# Fitting a minibinder to the strands of a sporulation protein

An exposed strand surface poses a mixed chemical problem: a binder must cover greasy side chains while replacing the hydrogen bonds that nearby polar groups make with water. Here that surface belongs to a sporulation protein from Eubacteriales, and the binder is a 94-residue helical protein.

Target sequence: MEKISDMIPLPGDILAGAPILTVVGHRELFLENYKNIIEYTGDTIRIQTKTGRIHIEGKALNINYYTEDIMKITGTVYQISYGNPKP

Starting binder: SNVALPKSIVKKAFKIADKALELVEESNLSEEEKEEVYEKVSAILNAFLRMASKSRDIGEAFYNEAKKILEDVKNEELVEKILEKAKDMIKLLR

Predicted starting complex, target first:
């Protein structure tokens, strides 16, 4: 398998442009269809996407391999929040 | 304060890091040593993305960080080649 999208039976064409986040345990994330890295520290990664911001909190967070618009994030993930200010 | 780091720059930085990984793969290091240097290349890419997300003017600081990450790699020729890739990453911000 060369892409994370090949592993997931998605209605992907319907979701074109929307972010797709795949979480493998608490240590690996794969994110596609992002626009910008807004913040990147060892404890926090914030990403701008078409549908809002993704906020990742953890420890020893790294952005590793990146192929065909897929960002790989490794480390220890504590919390993932989608989108926007308060409910 | 932060500076948004566009996907286009991130993709180019990953391509440069891939070239650095090829240099490690082609080197005469043992497989164990190669794995150690692969992690250092990943750390250099990580440092670039972290620093570039905060400021456009990171050249000297980032280059010094890359040198520090590679300081215990015994193969000086390989280190010099990887540092050239770090300079290539800096150029992305110009």
């Amino acid at each position: 398998m060369e892409k994370i999208s090949d592993m997931i039976p998605l209605p992907g064409d319907i979701l074109a442009g929307a972010p797709i986040l795949t979480v493998v345990g608490h240590r690996e994330l794969f994110l596609e269809n992002y626009k910008n890295i807004i913040e990147y520290t060892g404890d926090t990664i914030r990403i701008q996407t078409k549908t809002g911001r993704i906020h990742i909190e953890g420890k020893a967070l790294n952005i590793n391999y990146y192929t065909e618009d897929i960002m790989k994030i490794t480390g220890t993930v504590y919390q993932i929040s989608y989108g926007n200010p308060k409910p | 304060s932060n500076v948004a780091l566009p996907k286009s720059i991130v993709k180019k930085a990953f391509k440069i890091a891939d070239k650095a990984l090829e240099l490690v793969e082609e080197s005469n290091l043992s497989e164990e040593e190669k794995e150690e240097v692969y992690e250092k290349v990943s750390a250099i890419l990580n440092a670039f993305l972290r620093m570039a997300s905060k400021s456009r003017d990171i050249g000297e600081a980032f280059y010094n960080e890359a040198k520090k990450i590679l300081e215990d790699v015994k193969n000086e020729e390989l280190v010099e080649k990887i540092l050239e890739k770090a300079k290539d990453m800096i150029k992305l911000l110009r």

All structures and binding effects described here are computed, not measured at the bench. Each step edits the incumbent, the best design so far, which initially is the starting binder. Target residues are marked as such; all others are the binder's.

## Step 1: F14A and R50S

Are F14A and R50S likely to harm binding?

Prediction: Yes, severely. In the incumbent, Phe14 on helix 1 lies against target Ile63, Asn64 and Tyr65, and Arg50 on helix 2 against target Tyr40. The variant has no reliable placement, plausibly because both shorter side chains cover less surface.

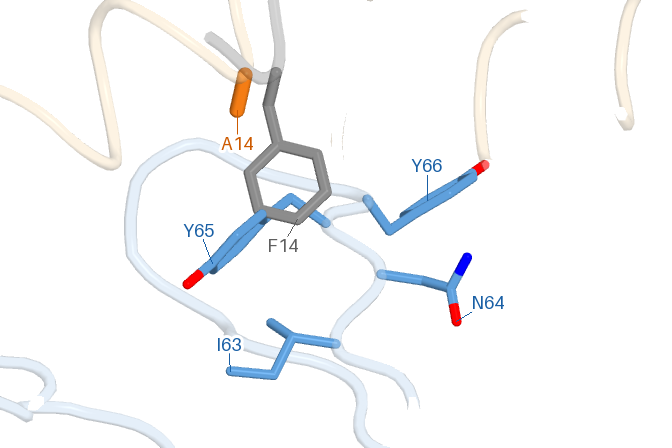
F14A beside target Ile63, Asn64 and Tyr65, with the old side chain gray, the new one orange and target residues blue. Only one of the repeated predictions is pictured each time, with dashes for its possible hydrogen bonds; the text goes by what most predictions agree on, which may be fewer bonds.

## Step 2: V10W and K54L

How would V10W and K54L change the interaction?

Prediction: They would weaken it. Val10 rests on target Ile37, while Lys54 only grazes target Thr41. Tryptophan may be too bulky for valine's space, although the variant's position is too uncertain to tell.

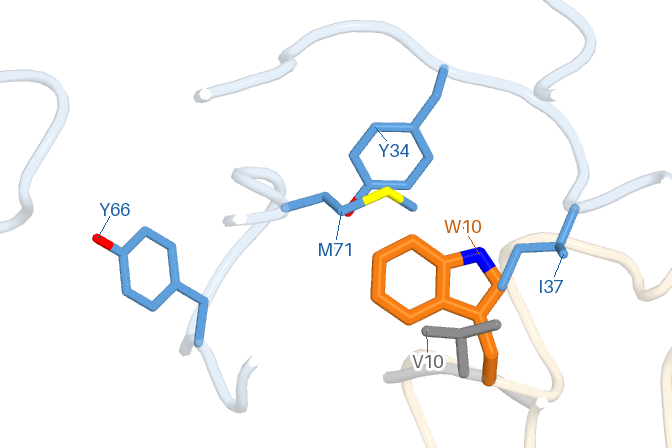
V10W near target Tyr34, Ile37 and Met71.

## Step 3: F14R and N46R

Do F14R and N46R tend to improve or spoil binding?

Prediction: They tend to spoil it badly. The edits replace the Phe14 ring and the Asn46 amide, which hydrogen-bonds to target Tyr40 and Asn62. No dependable complex emerges, perhaps because long, charged arginines are costly to bury.

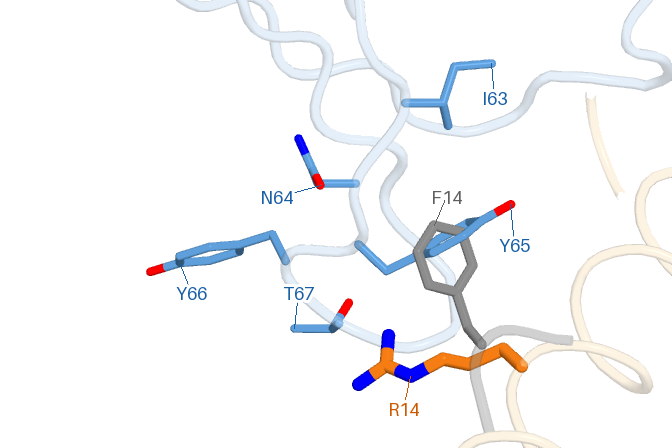
F14R near target Ile63, Asn64 and Tyr65.

## Step 4: K7I and S42T

What would you expect K7I and S42T to do to binding strength, if anything?

Prediction: Probably nothing, so the incumbent stays. Ile7 gives up lysine's salt bridge to target Asp69 but keeps the packing against target Tyr34 and the backbone hydrogen bond to target Lys35. Thr42, like serine, just brushes target Asn64. That salt bridge appears dispensable here.

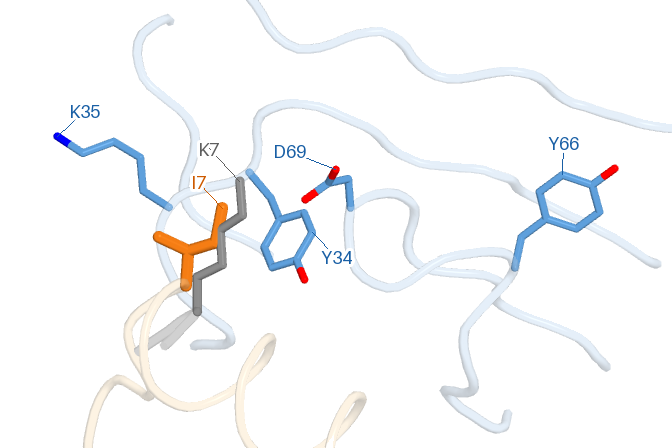
K7I near target Tyr34, Lys35 and Asp69.

## Step 5: K7D and R50I

How do K7D and R50I change binding?

Prediction: They erode it sharply. The variant finds no convincing position. Asp7 could repel target Asp69, lysine's former partner, and branched Ile50 may fit target Tyr40 poorly.

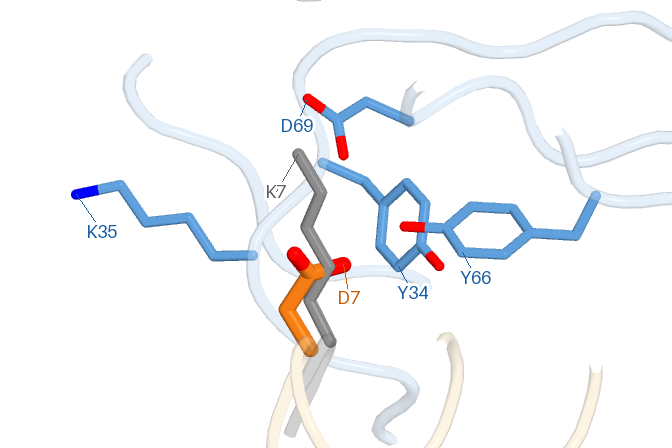
K7D, laid onto the incumbent's pose, near target Tyr34, Lys35 and Asp69.

## Step 6: V10A and L49I

Are V10A and L49I likely to be harmful?

Prediction: Yes, binding likely suffers. Val10 covers target Ile37, and Leu49 sits against target Tyr40 and Ile63. The new contacts are unresolved, but alanine is shorter and isoleucine branches earlier, suggesting that shape matters as well as greasiness.

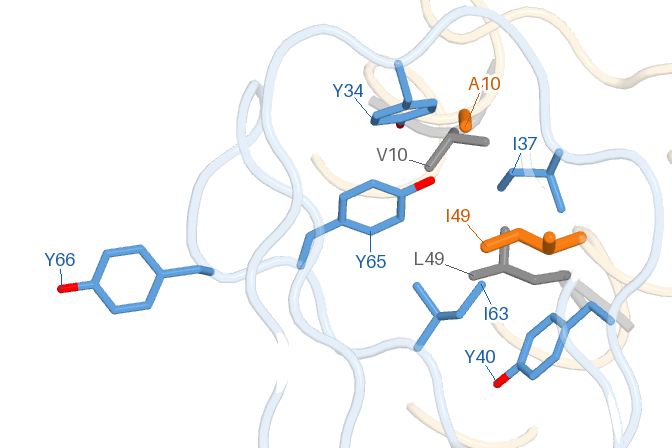
L49I and V10A near target Ile37, Tyr40 and Ile63.

## Step 7: R50F and S53V

How would R50F and S53V alter the interaction?

Prediction: They likely wouldn't, and neither is kept. Phe50 preserves arginine's contact with target Tyr40 and adds target Thr41. Val53 settles onto target Ile37, which serine only skims. The extra packing brings no clear gain, and the contacts do not show why.

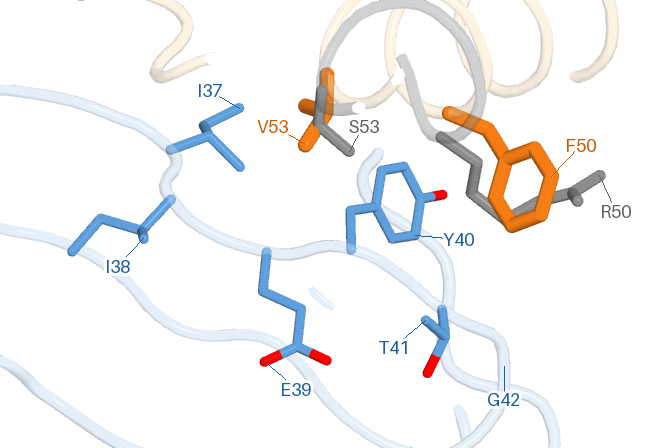
R50F and S53V near target Ile37, Tyr40 and Thr41.

## Step 8: L45V and R50L

What should L45V and R50L do to binding strength?

Prediction: Probably weaken it. Leu45 has no persistent target contact, whereas Arg50 leans on target Tyr40. The variant's placement is uncertain. Leucine may suit that ring less than flat-ended arginine or phenylalanine does, or Val45 may unsettle helix 2.

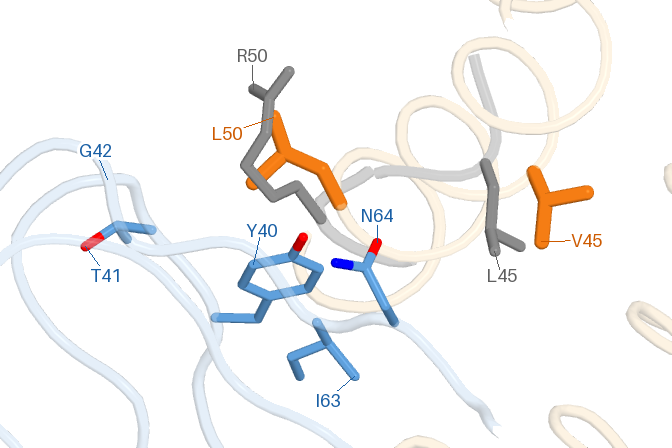
R50L and L45V near target Tyr40 and Ile63.

## Step 9: S8N and K87I

Do S8N and K87I tend to help or hurt binding?

Prediction: They seem to do neither, and the incumbent stays. Neither position, on helix 1 and helix 4 respectively, steadily touches the target before or after. Asn46 loses its hydrogen bond to target Asn62 without evident cost.

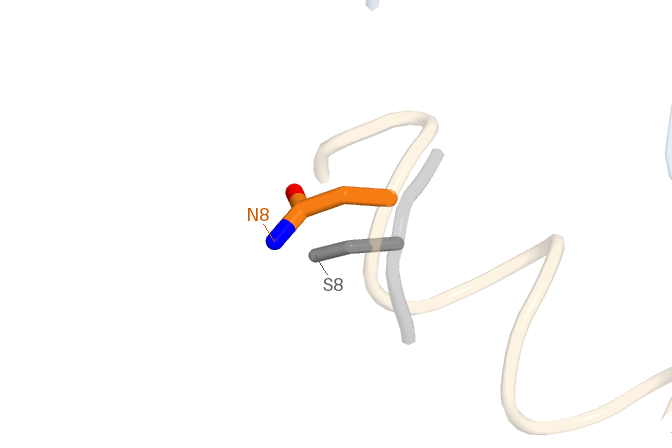
S8N, with no target residue close enough to draw.

## Step 10: S42I and N75D

Briefly, how do S42I and N75D change binding?

Prediction: They boost it greatly, and both enter the new incumbent. Ser42 grazes target Asn64, and Ile42 lightly meets target Tyr65 as well. Loop position 75 makes no steady contact in either form.

Elsewhere, Val10 gains packing on target Tyr34, Phe14 reaches target Glu68, and Asp18 hydrogen-bonds to target Tyr65. The larger, nonpolar isoleucine may seat the helices better than serine or threonine, but its light contacts hardly explain the gain, and neither edit is tested alone.

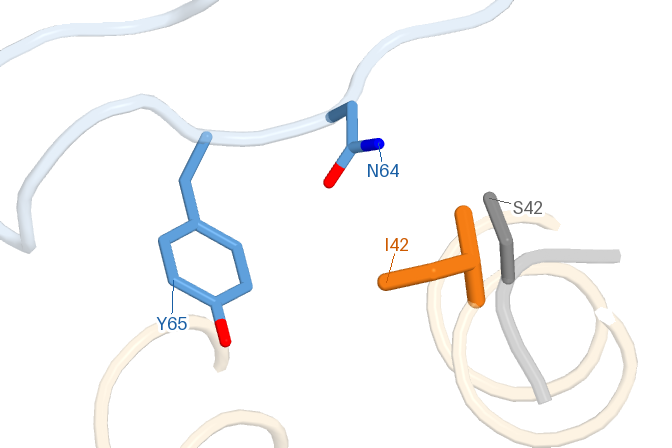
S42I near target Asn64 and Tyr65.

## Step 11: K11A and F14I

Are K11A and F14I likely to damage binding?

Prediction: Yes, heavily. Lys11 forms a salt bridge with target Asp69, and Phe14 now touches target Ile63, Asn64, Tyr65, Glu68 and Met71. The variant has no trustworthy pose, perhaps because alanine lacks the charge and isoleucine the ring's breadth.

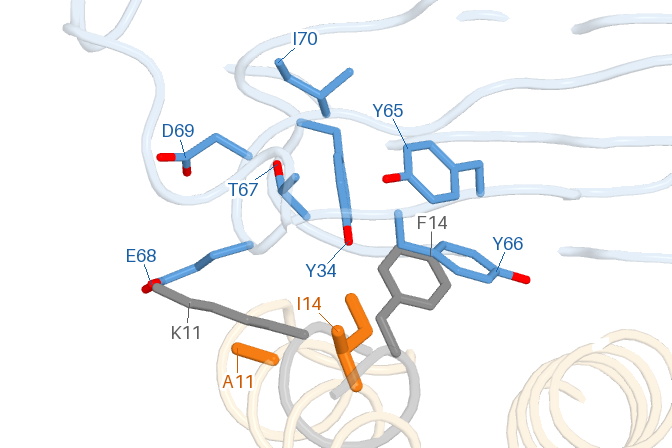
F14I and K11A near target Tyr65, Glu68 and Asp69.

## Step 12: L5P and D18M

How would L5P and D18M affect the interaction?

Prediction: They would weaken it greatly. Leu5 shares a backbone hydrogen bond with target Ile37, and Asp18 hydrogen-bonds to target Tyr65. Proline has no backbone NH and methionine accepts hydrogen bonds poorly, so either could explain why no clear arrangement emerges.

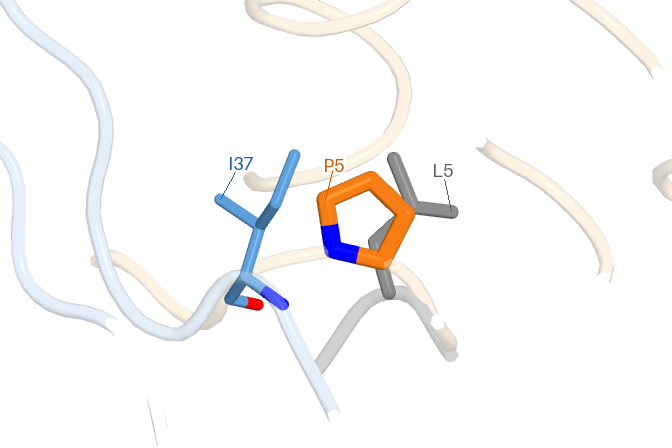
L5P, laid onto the incumbent's pose, near target Ile37.

## Step 13: D18W and N46W

Do D18W and N46W tend to improve or spoil binding?

Prediction: They tend to spoil it severely. Asp18 and Asn46 are compact hydrogen-bonding partners, the former for target Tyr65 and the latter for target Tyr40 and Asn62. The variant cannot be placed reliably; tryptophans probably disrupt those bonds and crowd the interface.

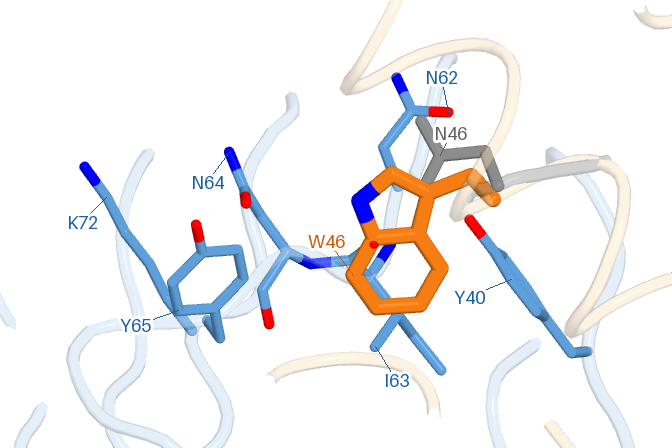
N46W, laid onto the incumbent's pose, near target Tyr40 and Asn62.

## Step 14: P6A and K7R

What would you expect from P6A and K7R?

Prediction: Probably much weaker binding. Pro6 skims target Lys35 and Asn36, just ahead of the backbone bond between Lys7 and target Lys35. The new geometry is uncertain. Since position 7 earlier accepts isoleucine, losing proline's rigidity is a plausible cause, though arginine may also fit poorly.

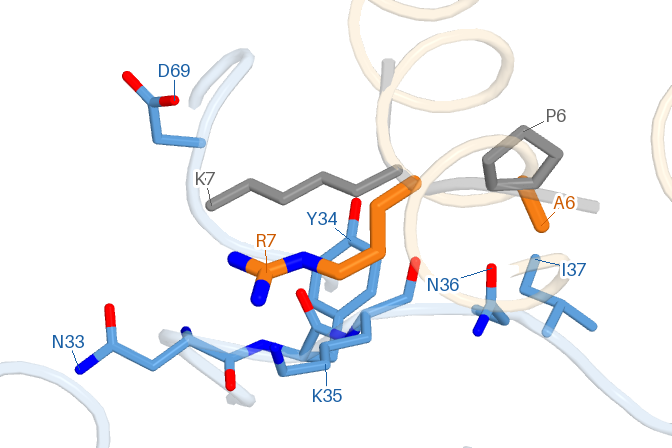
K7R and P6A, laid onto the incumbent's pose, near target Tyr34, Lys35 and Asn36.

## Step 15: A17Q and L45F

In short, how do A17Q and L45F change binding?

Prediction: They erode it. Leu45 now presses against target Tyr65, but Phe45 only brushes target Ile63. Gln17 loses alanine's faint contact with target Tyr65, and Phe14 parts from target Ile63. The larger side chains may shift the helices out of place.

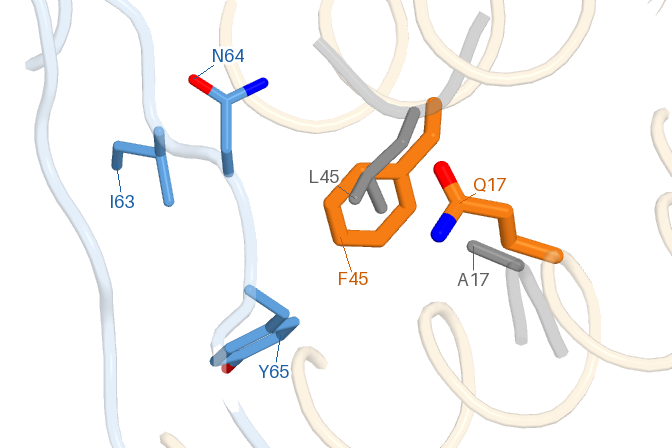
L45F and A17Q near target Ile63, Asn64 and Tyr65.

## Step 16: K15G and S53V

Are K15G and S53V likely to harm binding?

Prediction: No, they are likely beneficial, and both are kept. Ser53 grazes target Tyr40, whereas Val53 lies against target Ile37 and Glu39. Position 15 stays in faint contact with target Glu68, and Asn2 gains a hydrogen bond to the backbone of target Ile38. Valine's nonpolar surface plausibly helps, but S53V is neutral alongside R50F, so it cannot take sole credit.

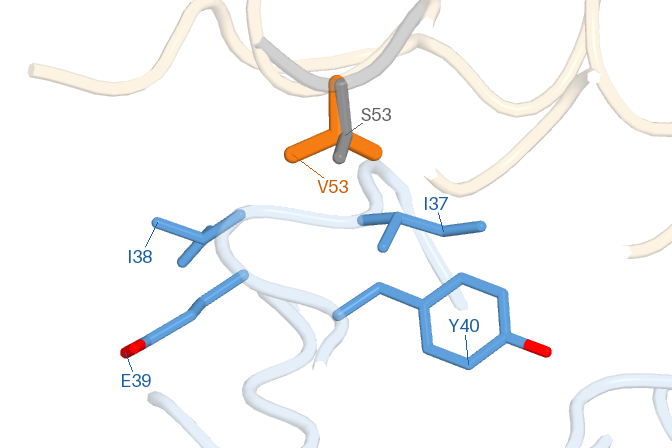
S53V near target Ile37, Glu39 and Tyr40.

## The design with K15G, S42I, S53V and N75D

The best design overall carries these four edits and is predicted to bind far better than the starting binder.

Final sequence: SNVALPKSIVKKAFGIADKALELVEESNLSEEEKEEVYEKVIAILNAFLRMAVKSRDIGEAFYNEAKKILEDVKDEELVEKILEKAKDMIKLLR

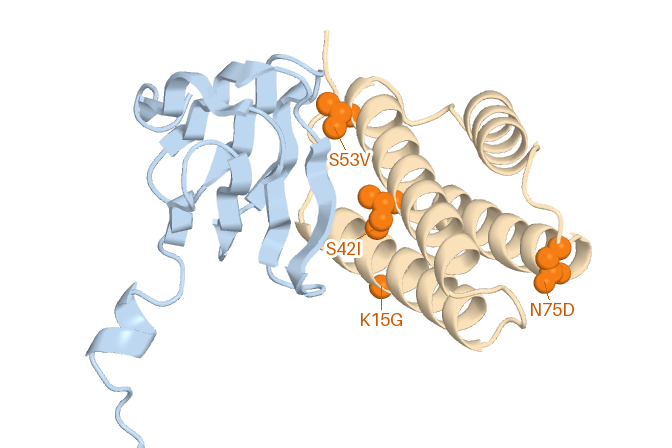
The whole final complex, with the target pale blue, the binder pale orange and side chains that differ from the start as orange spheres.

## What this target wants

The predictions favor a closely fitted nonpolar center: aromatic Phe14 over target Ile63 and Tyr65, Val10 and Val53 on target Ile37, Ile42 on target Asn64, Leu45 on target Tyr65, and Leu49 against target Tyr40 and Ile63.

Around it, they favor compact hydrogen-bonding side chains at Asp18 and Asn46, positive Lys11 opposite target Asp69, and arginine or possibly phenylalanine at position 50. They also favor keeping Pro6 and the backbone bonds from its neighbors to target Ile37 and Lys35.

They disfavor shrinking or charging position 14, adding bulk at 10, 17, 18, 45 or 46, and placing proline at 5 or an acid at 7. Because every edit comes paired with another, each single-position preference remains an inference.